# Reading a minibinder interface on an NmrA family protein

The binder covers a leucine-rich surface of its target, where a helix lies beside the exposed edge of a β-strand. The target sequence comes from an NmrA family NAD(P)-binding protein of Xanthomonas hortorum and may be just one domain of it. All structures and binding effects here are inferred by computation, not observed.

Target: MVTSENILVTGATGLLGRRVVAALRKVAPSAHVIGLVRDSAKAQDLAAAGVELRMASYDDLPALRAALVGVDKLLLISSREPLNNAP

Starting binder, 92 residues: MLSIEEILSKLRKRFKNVKVTPEGDGIYVIEASKDDSPDAYYYIYTVDVENGEVIGAMPISKELYEILMPYRVIVLGSDEDVKKEFLEIINQ

Predicted complex (target, then binder):
Amino acid sequence: MVTSENILVTGATGLLGRRVVAALRKVAPSAHVIGLVRDSAKAQDLAAAGVELRMASYDDLPALRAALVGVDKLLLISSREPLNNAP
Amino acid sequence: MLSIEEILSKLRKRFKNVKVTPEGDGIYVIEASKDDSPDAYYYIYTVDVENGEVIGAMPISKELYEILMPYRVIVLGSDEDVKKEFLEIINQ
Repeated sequence: MVTSENILVTGATGLLGRRVVAALRKVAPSAHVIGLVRDSAKAQDLAAAGVELRMASYDDLPALRAALVGVDKLLLISSREPLNNAP
Repeated sequence: MLSIEEILSKLRKRFKNVKVTPEGDGIYVIEASKDDSPDAYYYIYTVDVENGEVIGAMPISKELYEILMPYRVIVLGSDEDVKKEFLEIINQ
């Protein structure tokens, strides 16, 4: 039953996002984890740990659509402060 | 602890459209909208029915929802106002 999945985590550089990435890599070590970030400068530790980085923001919907290509599961991190979301 | 069917029944009194996707281990993703208007928000909830917890709650604009719709989407972390409204609905 174990298959490799491409799992994208939004807000991967935030407090909750980093915890989600760490937990996901522990409980699903065969999964390919992709971090969606707005600025790669804050994500160097994730890249060094082997997390694929893709850059997009919710302000640029075509870029977001392109960043989701090949993604099997999307973990959307909800927070009032770190994300530019509707209220 | 409410069952998923009880939760859905209560949500459908408030939301015109409710979709549920089981994720295993008592976890469900629920996607809801109050009506079909072009500016209606969608709400995505992630609920752990076994432990009676809301582990994700997020309002999403229609435009963003349409981009996410082809994917298996799970929300983690909660907008506190959205979570509070959800809990009020299911505890009626």

At the start, the binder's second helix rests against target Leu61, Leu64, Arg65 and Leu68, while its fifth strand makes backbone hydrogen bonds with target Leu74, Leu76 and Ser78. Each mutant is built from the baseline, the best design so far, and compared with it. Mutations are always in the binder, and target residues are identified as such.

## 1. Arg72Asp and Asp79Asn

Q: Loop residue Arg72 forms a salt bridge with target Glu5 but sits near the like charge of target Lys73. Asp79 grazes target Ser78 and Arg80. Would Arg72Asp with Asp79Asn make a stronger or a weaker candidate for binding?

A: Stronger, by prediction, and both mutations enter the baseline. Asp72 forms a salt bridge with target Lys73, and Asn79 makes a backbone hydrogen bond to target Ser78. Relieving the repulsion may help, though either mutation could be responsible.

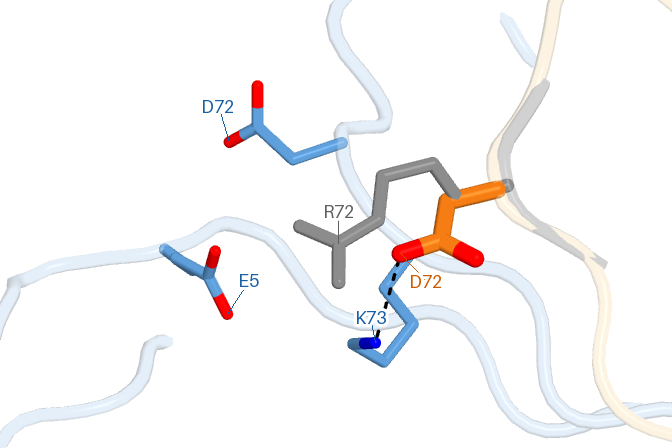
Arg72Asp near target Glu5, Asp72 and Lys73, with the old side chain gray, the new one orange and target residues blue. The close-ups each come from a single predicted structure, whose polar contacts are dashed; the description keeps to bonds found in a majority of the models.

## 2. Tyr71Glu

Q: Loop residue Tyr71 lies against target Leu68 and Val71 and hydrogen-bonds to that leucine's backbone. Could Tyr71Glu give a tighter hold?

A: No, a far looser hold is predicted, and the baseline stands. No reliable bound structure emerges. A carboxylate is probably a poor substitute for a ring that covers nonpolar side chains and donates a hydrogen bond.

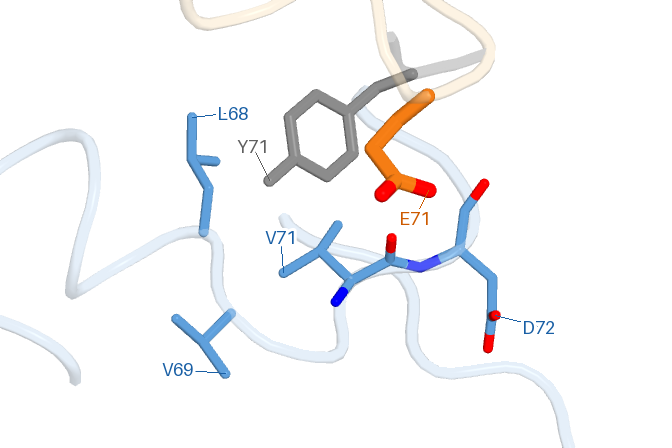
Tyr71Glu beside target Leu68, Val69, Val71 and Asp72.

## 3. Asp39Lys, Val75Ile and Glu80Tyr

Q: Asp39 has no lasting target contact, strand residue Val75 rests on target Leu76, and Glu80 brushes target Arg80. Would these mutations strengthen the grip?

A: No, the modelled grip weakens, so they are dropped. Ile75 still meets target Leu76, while Lys39 and Tyr80 have no steady partner. Binder Pro59, Glu63 and Val73 lose their packing, hinting at a shifted fit with no single clear cause.

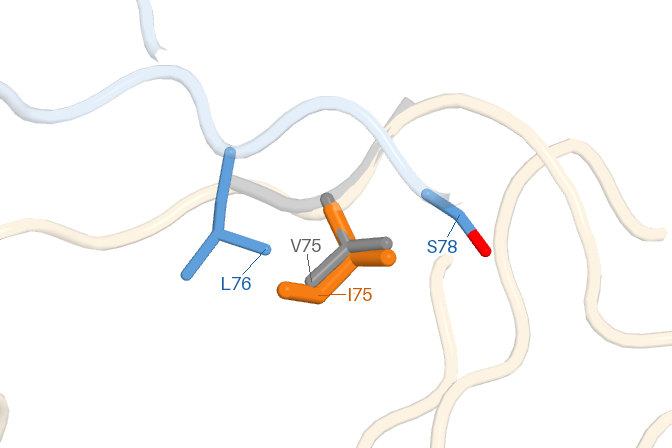
Val75Ile with target Leu76 and Ser78.

## 4. Tyr41Thr and Val75Phe

Q: Loop residue Tyr41 leans on target Leu83, and Val75 on target Leu76. Would this mutant bind more weakly than the baseline, or more strongly?

A: Much more weakly, the prediction says, and it is set aside. The complex cannot be modelled with confidence. Threonine may be too short to replace the ring, or phenylalanine too bulky for the paired strand.

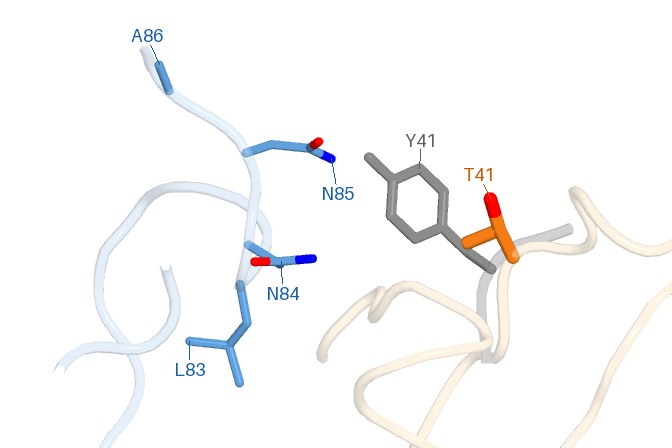
Tyr41Thr near target Leu83, Asn84, Asn85 and Ala86.

## 5. Ile60Gln and Tyr71Met

Q: Strand residue Ile60 skims target Leu83, while Tyr71 both packs against and hydrogen-bonds to target Leu68. Would one anticipate this mutant binding less well?

A: Yes, weaker binding is predicted, and the baseline stays. Gln60 only grazes target Leu76. Met71 touches target Leu68, Val71, Asp72 and Leu74 but lacks tyrosine's hydrogen bond, and binder Val73, Val75 and Leu76 lose packing. Methionine's extra reach apparently fails to compensate, although Gln60 may share the blame.

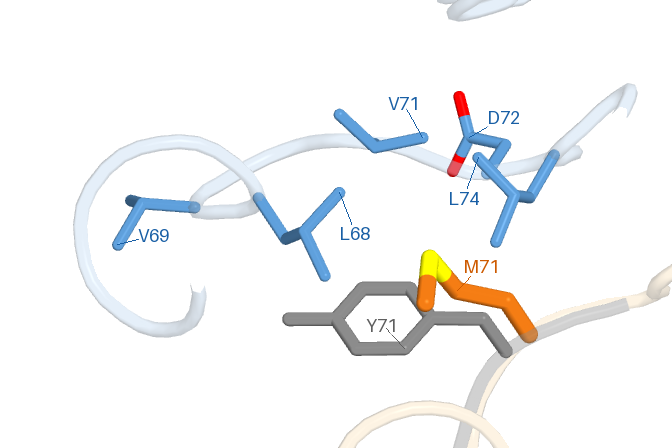
Tyr71Met among target Leu68, Val69, Val71, Asp72 and Leu74.

## 6. Leu68Phe

Q: Binder Leu68, in the second helix, sits on target Leu74 and Leu76. Would Leu68Phe be a stronger or a weaker candidate?

A: Stronger, as modelled, and it becomes the baseline. Phe68 keeps both contacts and adds target Tyr58, Leu64 and Leu68, while binder Ile67 gains packing on target Leu64. The larger ring likely fills hydrophobic space between the target's helix and strand that leucine leaves open.

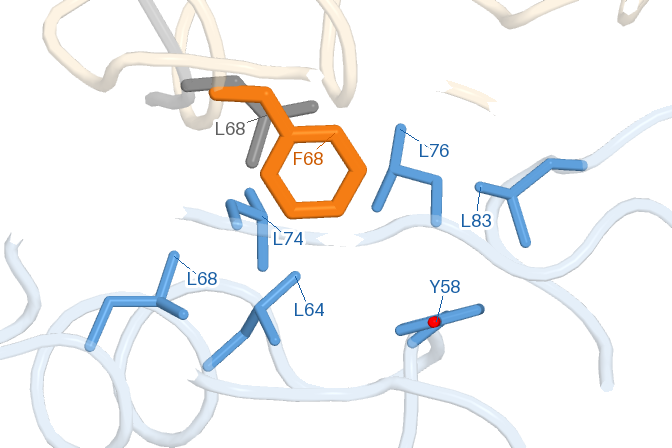
Leu68Phe amid target Tyr58, Leu64, Leu68, Leu74, Leu76 and Leu83.

## 7. Lys34Tyr, Pro59Ala and Ile60Leu

Q: Lys34 has no steady target partner. In the fourth strand, Pro59 grazes target Leu83 and Ile60 packs against it. Could these mutations tighten the hold?

A: Yes, the computed hold is tighter, and all three are kept. Leu60 rests on target Pro87, Ala59 brushes it, and Tyr34 makes no lasting contact. Binder Glu23 loses a salt bridge to target Lys73. Removing proline may suit the strand, but no mutation is tested alone.

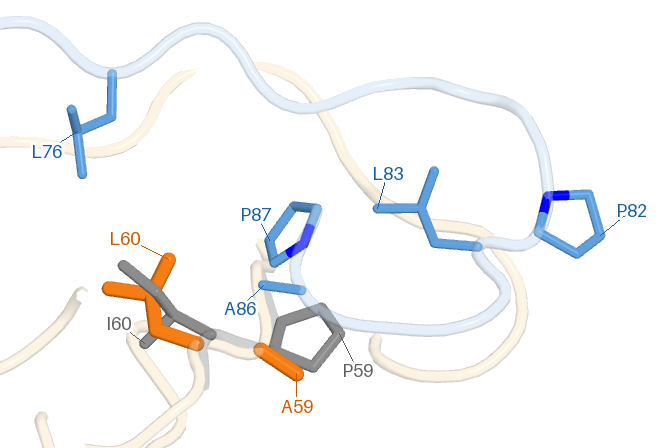
Pro59Ala and Ile60Leu near target Leu76, Pro82, Leu83, Ala86 and Pro87.

## 8. Glu5Asp and Asp35Ser

Q: Neither binder Glu5, in the first helix, nor loop residue Asp35 holds on to the target. Would these mutations strengthen the grip?

A: No, predicted binding stays roughly where it is, and neither is kept. The replacements also make no steady contact, which probably explains the indifference.

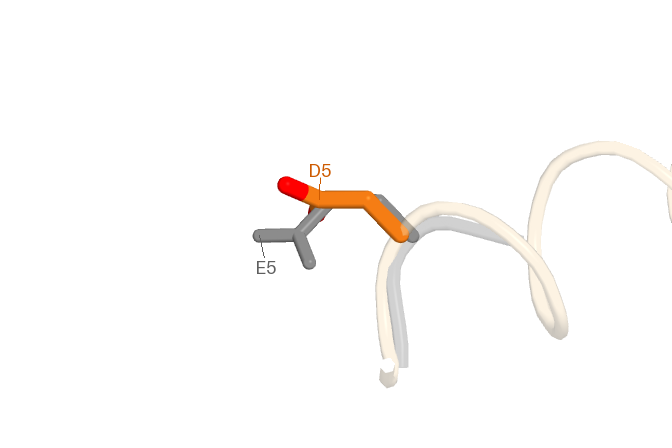
Glu5Asp, with no target residue near enough to draw.

## 9. Lys62Arg

Q: Lys62 belongs to the second helix but has no stable target contact. Would Lys62Arg bind more weakly or more strongly?

A: Probably neither; the predictions are roughly equal, so the baseline holds. Arg62 keeps the positive charge and likewise finds no partner. Binder Tyr41 picks up target Ala86, to no evident benefit.

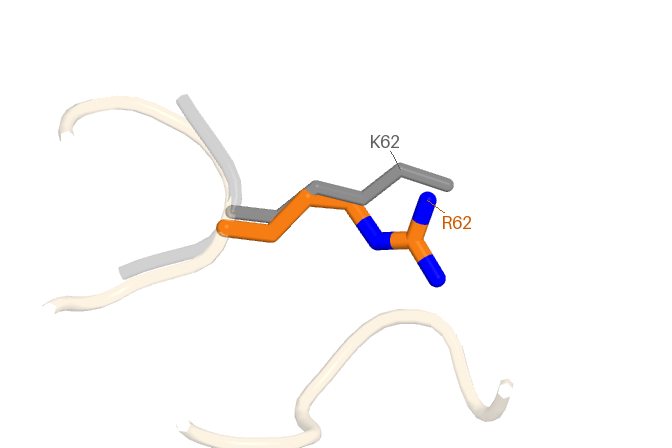
Lys62Arg, with no target residue close enough to show.

## 10. Glu5Asp, Ile27Val and Asp35Ser

Q: Like binder Glu5 and Asp35, Ile27 in the second strand makes no regular target contact. Would one anticipate poorer binding from this mutant?

A: No, comparable binding is expected, and the baseline is unchanged. None of the new side chains engages the target, so trimming them seems to matter little, even though binder Ile74 gains packing on target Leu75.

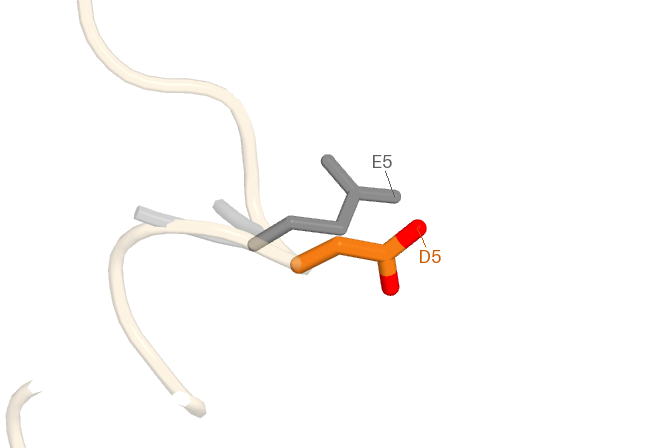
Glu5Asp, with no target residue in drawing range.

## 11. Glu5Asp and Pro70Ser

Q: Neither binder Glu5 nor Pro70, at the end of the second helix, steadily touches the target. Is this mutant a stronger or a weaker candidate?

A: Stronger, according to the prediction, and both mutations are carried forward. Neither new residue gains a contact, so the interface offers no explanation. Earlier mutants containing Glu5Asp are neutral, which hints that serine relaxes the backbone beside binder Tyr71, but Pro70Ser is never isolated.

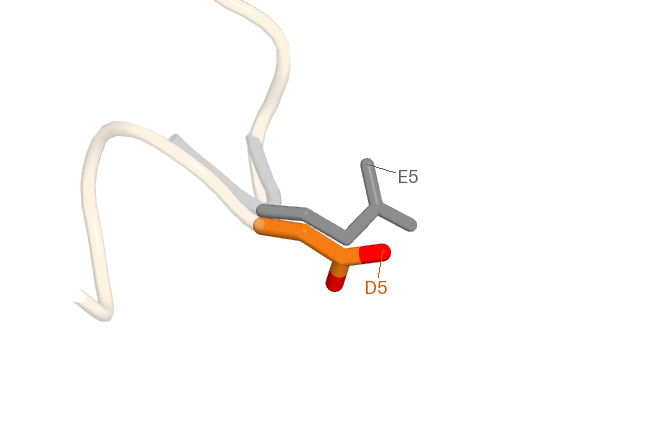
Glu5Asp, shown without target residues because none is close enough.

## 12. Leu64Ala and Phe68Tyr

Q: In the second helix, binder Leu64 meets target Tyr58, and Phe68 spans target Tyr58, Leu64, Leu68, Leu74 and Leu76. Could these mutations give a tighter hold?

A: No, the modelled hold is far looser, and both are discarded. Ala64 merely brushes target Leu61. Tyr68 keeps the leucine contacts, but neither position now reaches target Tyr58, and binder Ile67 loses target Leu64. A cavity left by alanine, a hydroxyl among nonpolar groups, or both could be responsible.

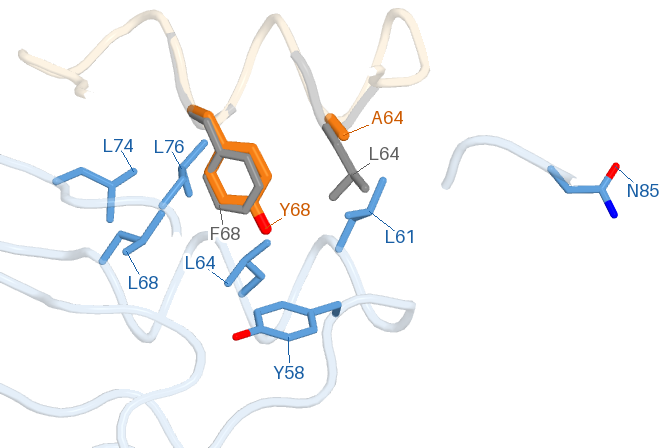
Phe68Tyr and Leu64Ala with target Tyr58, Leu61, Leu64, Leu68, Leu74, Leu76 and Asn85.

## 13. Ala57Leu and Asp72Phe

Q: Strand residue Ala57 hydrogen-bonds through its backbone to target Ser78, and binder Asp72 forms a salt bridge with target Lys73. Would these mutations strengthen the grip?

A: No, they are predicted to weaken it and are not kept. Leu57 retains its bond and adds target Leu83. Phe72 lies against target Lys73 without a salt bridge, and binder Asn79 loses its bond to target Ser78. The polar losses may outweigh the added packing.

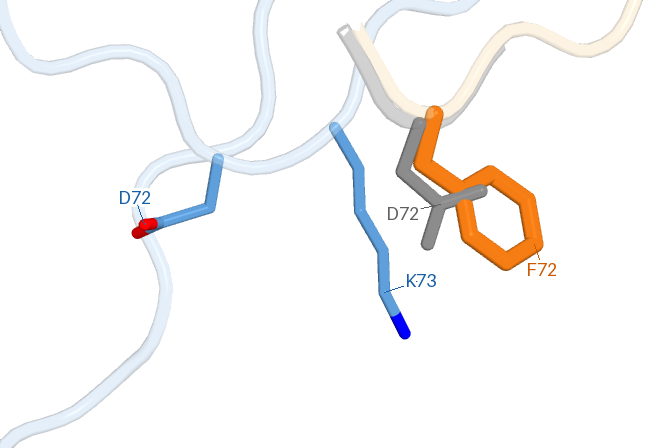
Asp72Phe beside target Asp72 and Lys73.

## 14. Leu76Phe and Gly77Arg

Q: Binder Leu76, in the fifth strand, packs against target Val20 and Ile77, while Gly77 skims target Leu16 and Ser78. Would this mutant bind more weakly or more strongly?

A: Far more weakly, by prediction, so the baseline remains. Phe76 keeps the strand's hydrogen bonds but trades both packing partners for target Leu75. Arg77 reaches target Leu16 and Arg80 and bonds to the backbone of target Ser78. Repulsion between the arginines and the displaced packing are both plausible costs.

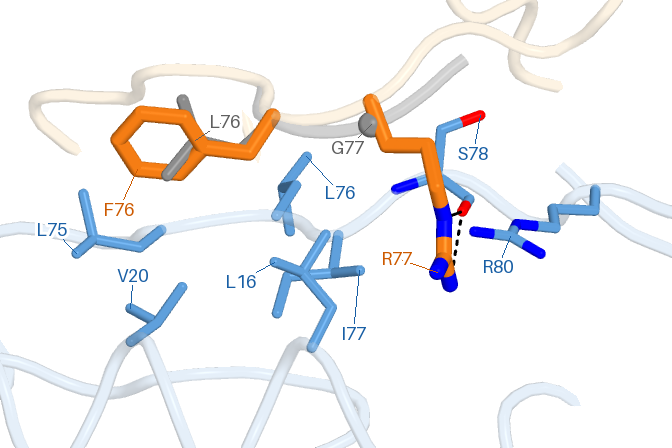
Leu76Phe and Gly77Arg near target Leu16, Val20, Leu75, Leu76, Ile77, Ser78 and Arg80.

## 15. Phe68Ile and Ile74Met

Q: Phe68 bridges the target's helix and strand, while strand residue Ile74 leans on target Lys73. Would one anticipate this mutant binding less well?

A: Yes, much weaker binding is predicted, and it is rejected. Ile68 reaches only target Leu74 and Leu76. Met74 keeps its backbone bonds but loses the lysine, and binder Tyr71 loses target Leu74. An underfilled hydrophobic patch seems likely, though Met74 may contribute.

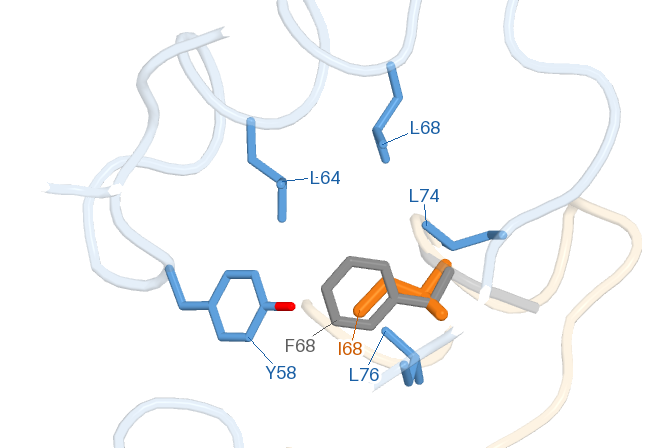
Phe68Ile with target Tyr58, Leu64, Leu68, Leu74 and Leu76.

## 16. Glu23Lys and Asn51Lys

Q: Glu23, in the first strand, only grazes target Lys73, and loop residue Asn51 has no steady partner. Would this mutant be a stronger or a weaker candidate?

A: Stronger, the computation suggests, and it becomes the baseline. Neither lysine holds on to the target, and target Lys73 loses both its salt bridge with binder Asp72 and its packing with binder Ile74. The contacts do not explain the gain, but that salt bridge appears dispensable.

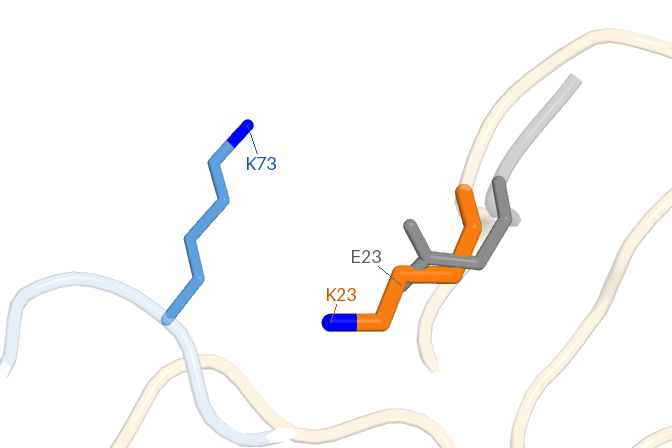
Glu23Lys near target Lys73.

## 17. Phe68Leu and Gly77Ala

Q: Phe68 covers target Tyr58 and the nearby leucines, and Gly77 lightly touches target Leu16 and Ser78. Could these mutations tighten the hold?

A: No, a much looser hold is expected, and neither is adopted. Leu68 retains only target Leu74 and Leu76. Ala77 meets target Ile77, but binder Ala57, Met58 and Leu76 all lose their links to target Ser78. Reversing mutant 6 probably hurts, and even a methyl group may crowd position 77.

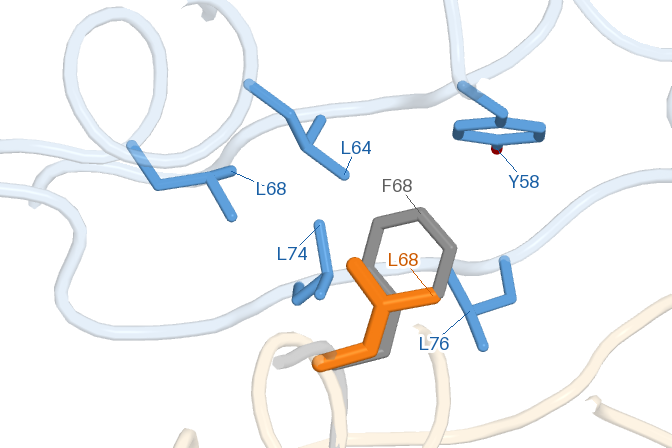
Phe68Leu with target Tyr58, Leu64, Leu68, Leu74 and Leu76.

## 18. Ala57Tyr and Ser61Tyr

Q: Ala57 bonds through its backbone to target Ser78, and loop residue Ser61 brushes target Leu83 and Asn84. Would two tyrosines strengthen the grip?

A: No, the computed grip weakens, and the baseline stands. Tyr57 keeps the bond, Tyr61 only grazes target Tyr58, and binder Asn79 loses its bond to target Ser78. That loss also accompanies Leu57, suggesting that bulk at position 57 disturbs this corner.

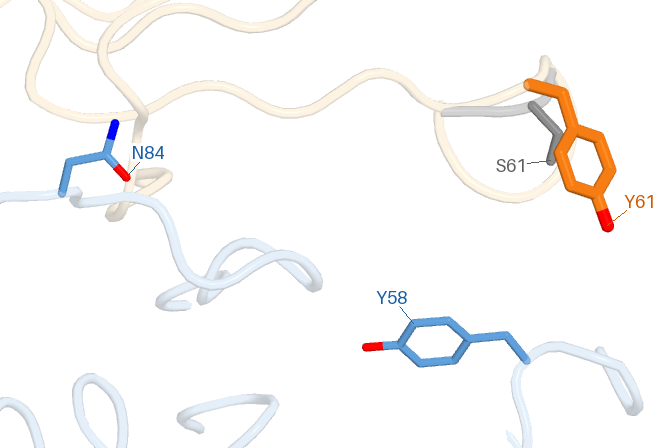
Ser61Tyr near target Tyr58 and Asn84.

## 19. Glu63Asp, Tyr71Lys and Leu76Glu

Q: Helix residue Glu63 rests on target Leu61, Tyr71 on target Leu68, Val71 and Leu74, and binder Leu76 on target Val20 and Ile77. Would this mutant bind more weakly or more strongly?

A: More weakly, as predicted, so it is dropped. Asp63 keeps its contact. Lys71 hydrogen-bonds to the backbones of target Leu68 and Val71 but misses target Leu74. Glu76 preserves the strand pairing yet loses both packing partners. Charged groups probably suit these nonpolar surfaces poorly.

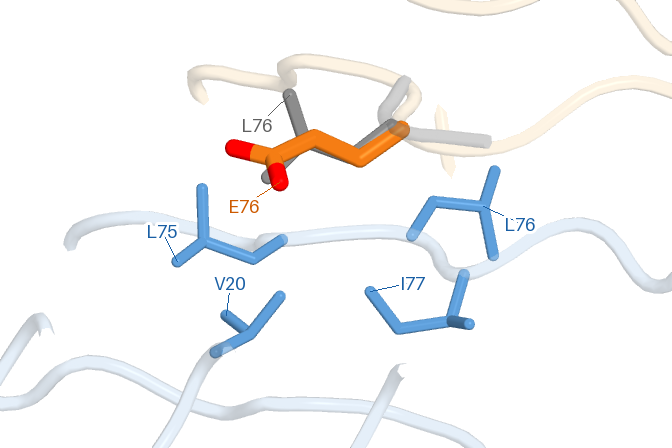
Leu76Glu near target Val20, Leu75, Leu76 and Ile77.

## The best design and what this target wants

Mutant 16 is the best overall, with a confidently modelled interface and far better predicted binding than the start. It carries Glu5Asp, Glu23Lys, Lys34Tyr, Asn51Lys, Pro59Ala, Ile60Leu, Leu68Phe, Pro70Ser, Arg72Asp and Asp79Asn.

Final binder: MLSIDEILSKLRKRFKNVKVTPKGDGIYVIEASYDDSPDAYYYIYTVDVEKGEVIGAMALSKELYEIFMSYDVIVLGSNEDVKKEFLEIINQ

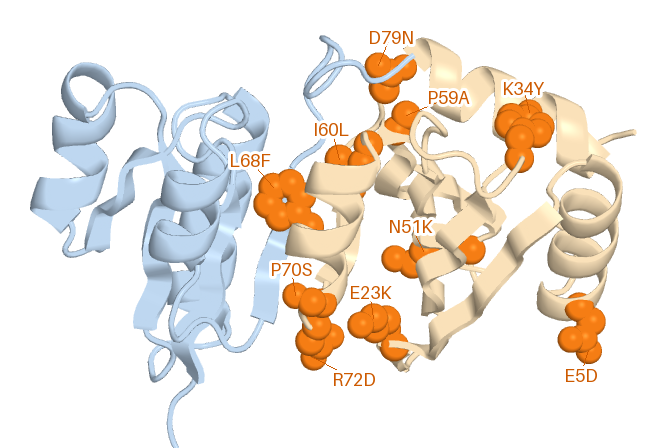
The final complex, with the target pale blue, the binder pale orange and side chains that differ from the start as orange spheres.

The predictions favor hydrophobic packing around a paired strand. The clearest preferences, each backed by a single mutation, are phenylalanine at binder position 68, filling the space between target Tyr58 and the leucines, and tyrosine at 71, combining packing with a hydrogen bond to the target backbone. Binder Leu64 and Ile67 extend the patch, while Tyr41, Met58 and Leu60 cover the target's terminal loop.

Binder residues 72 to 76 supply the backbone pairing with target Leu74, Leu76 and Ser78. Here the predictions favor aspartate at 72, though its salt bridge does not persist, then moderate aliphatic side chains, notably Val75 and Leu76, followed by glycine at 77.

On less certain evidence, mostly from combined mutations, the predictions argue against shrinking binder positions 41, 64 or 68, adding bulk at 57 or 75 to 77, and placing a charge at 71 or 76.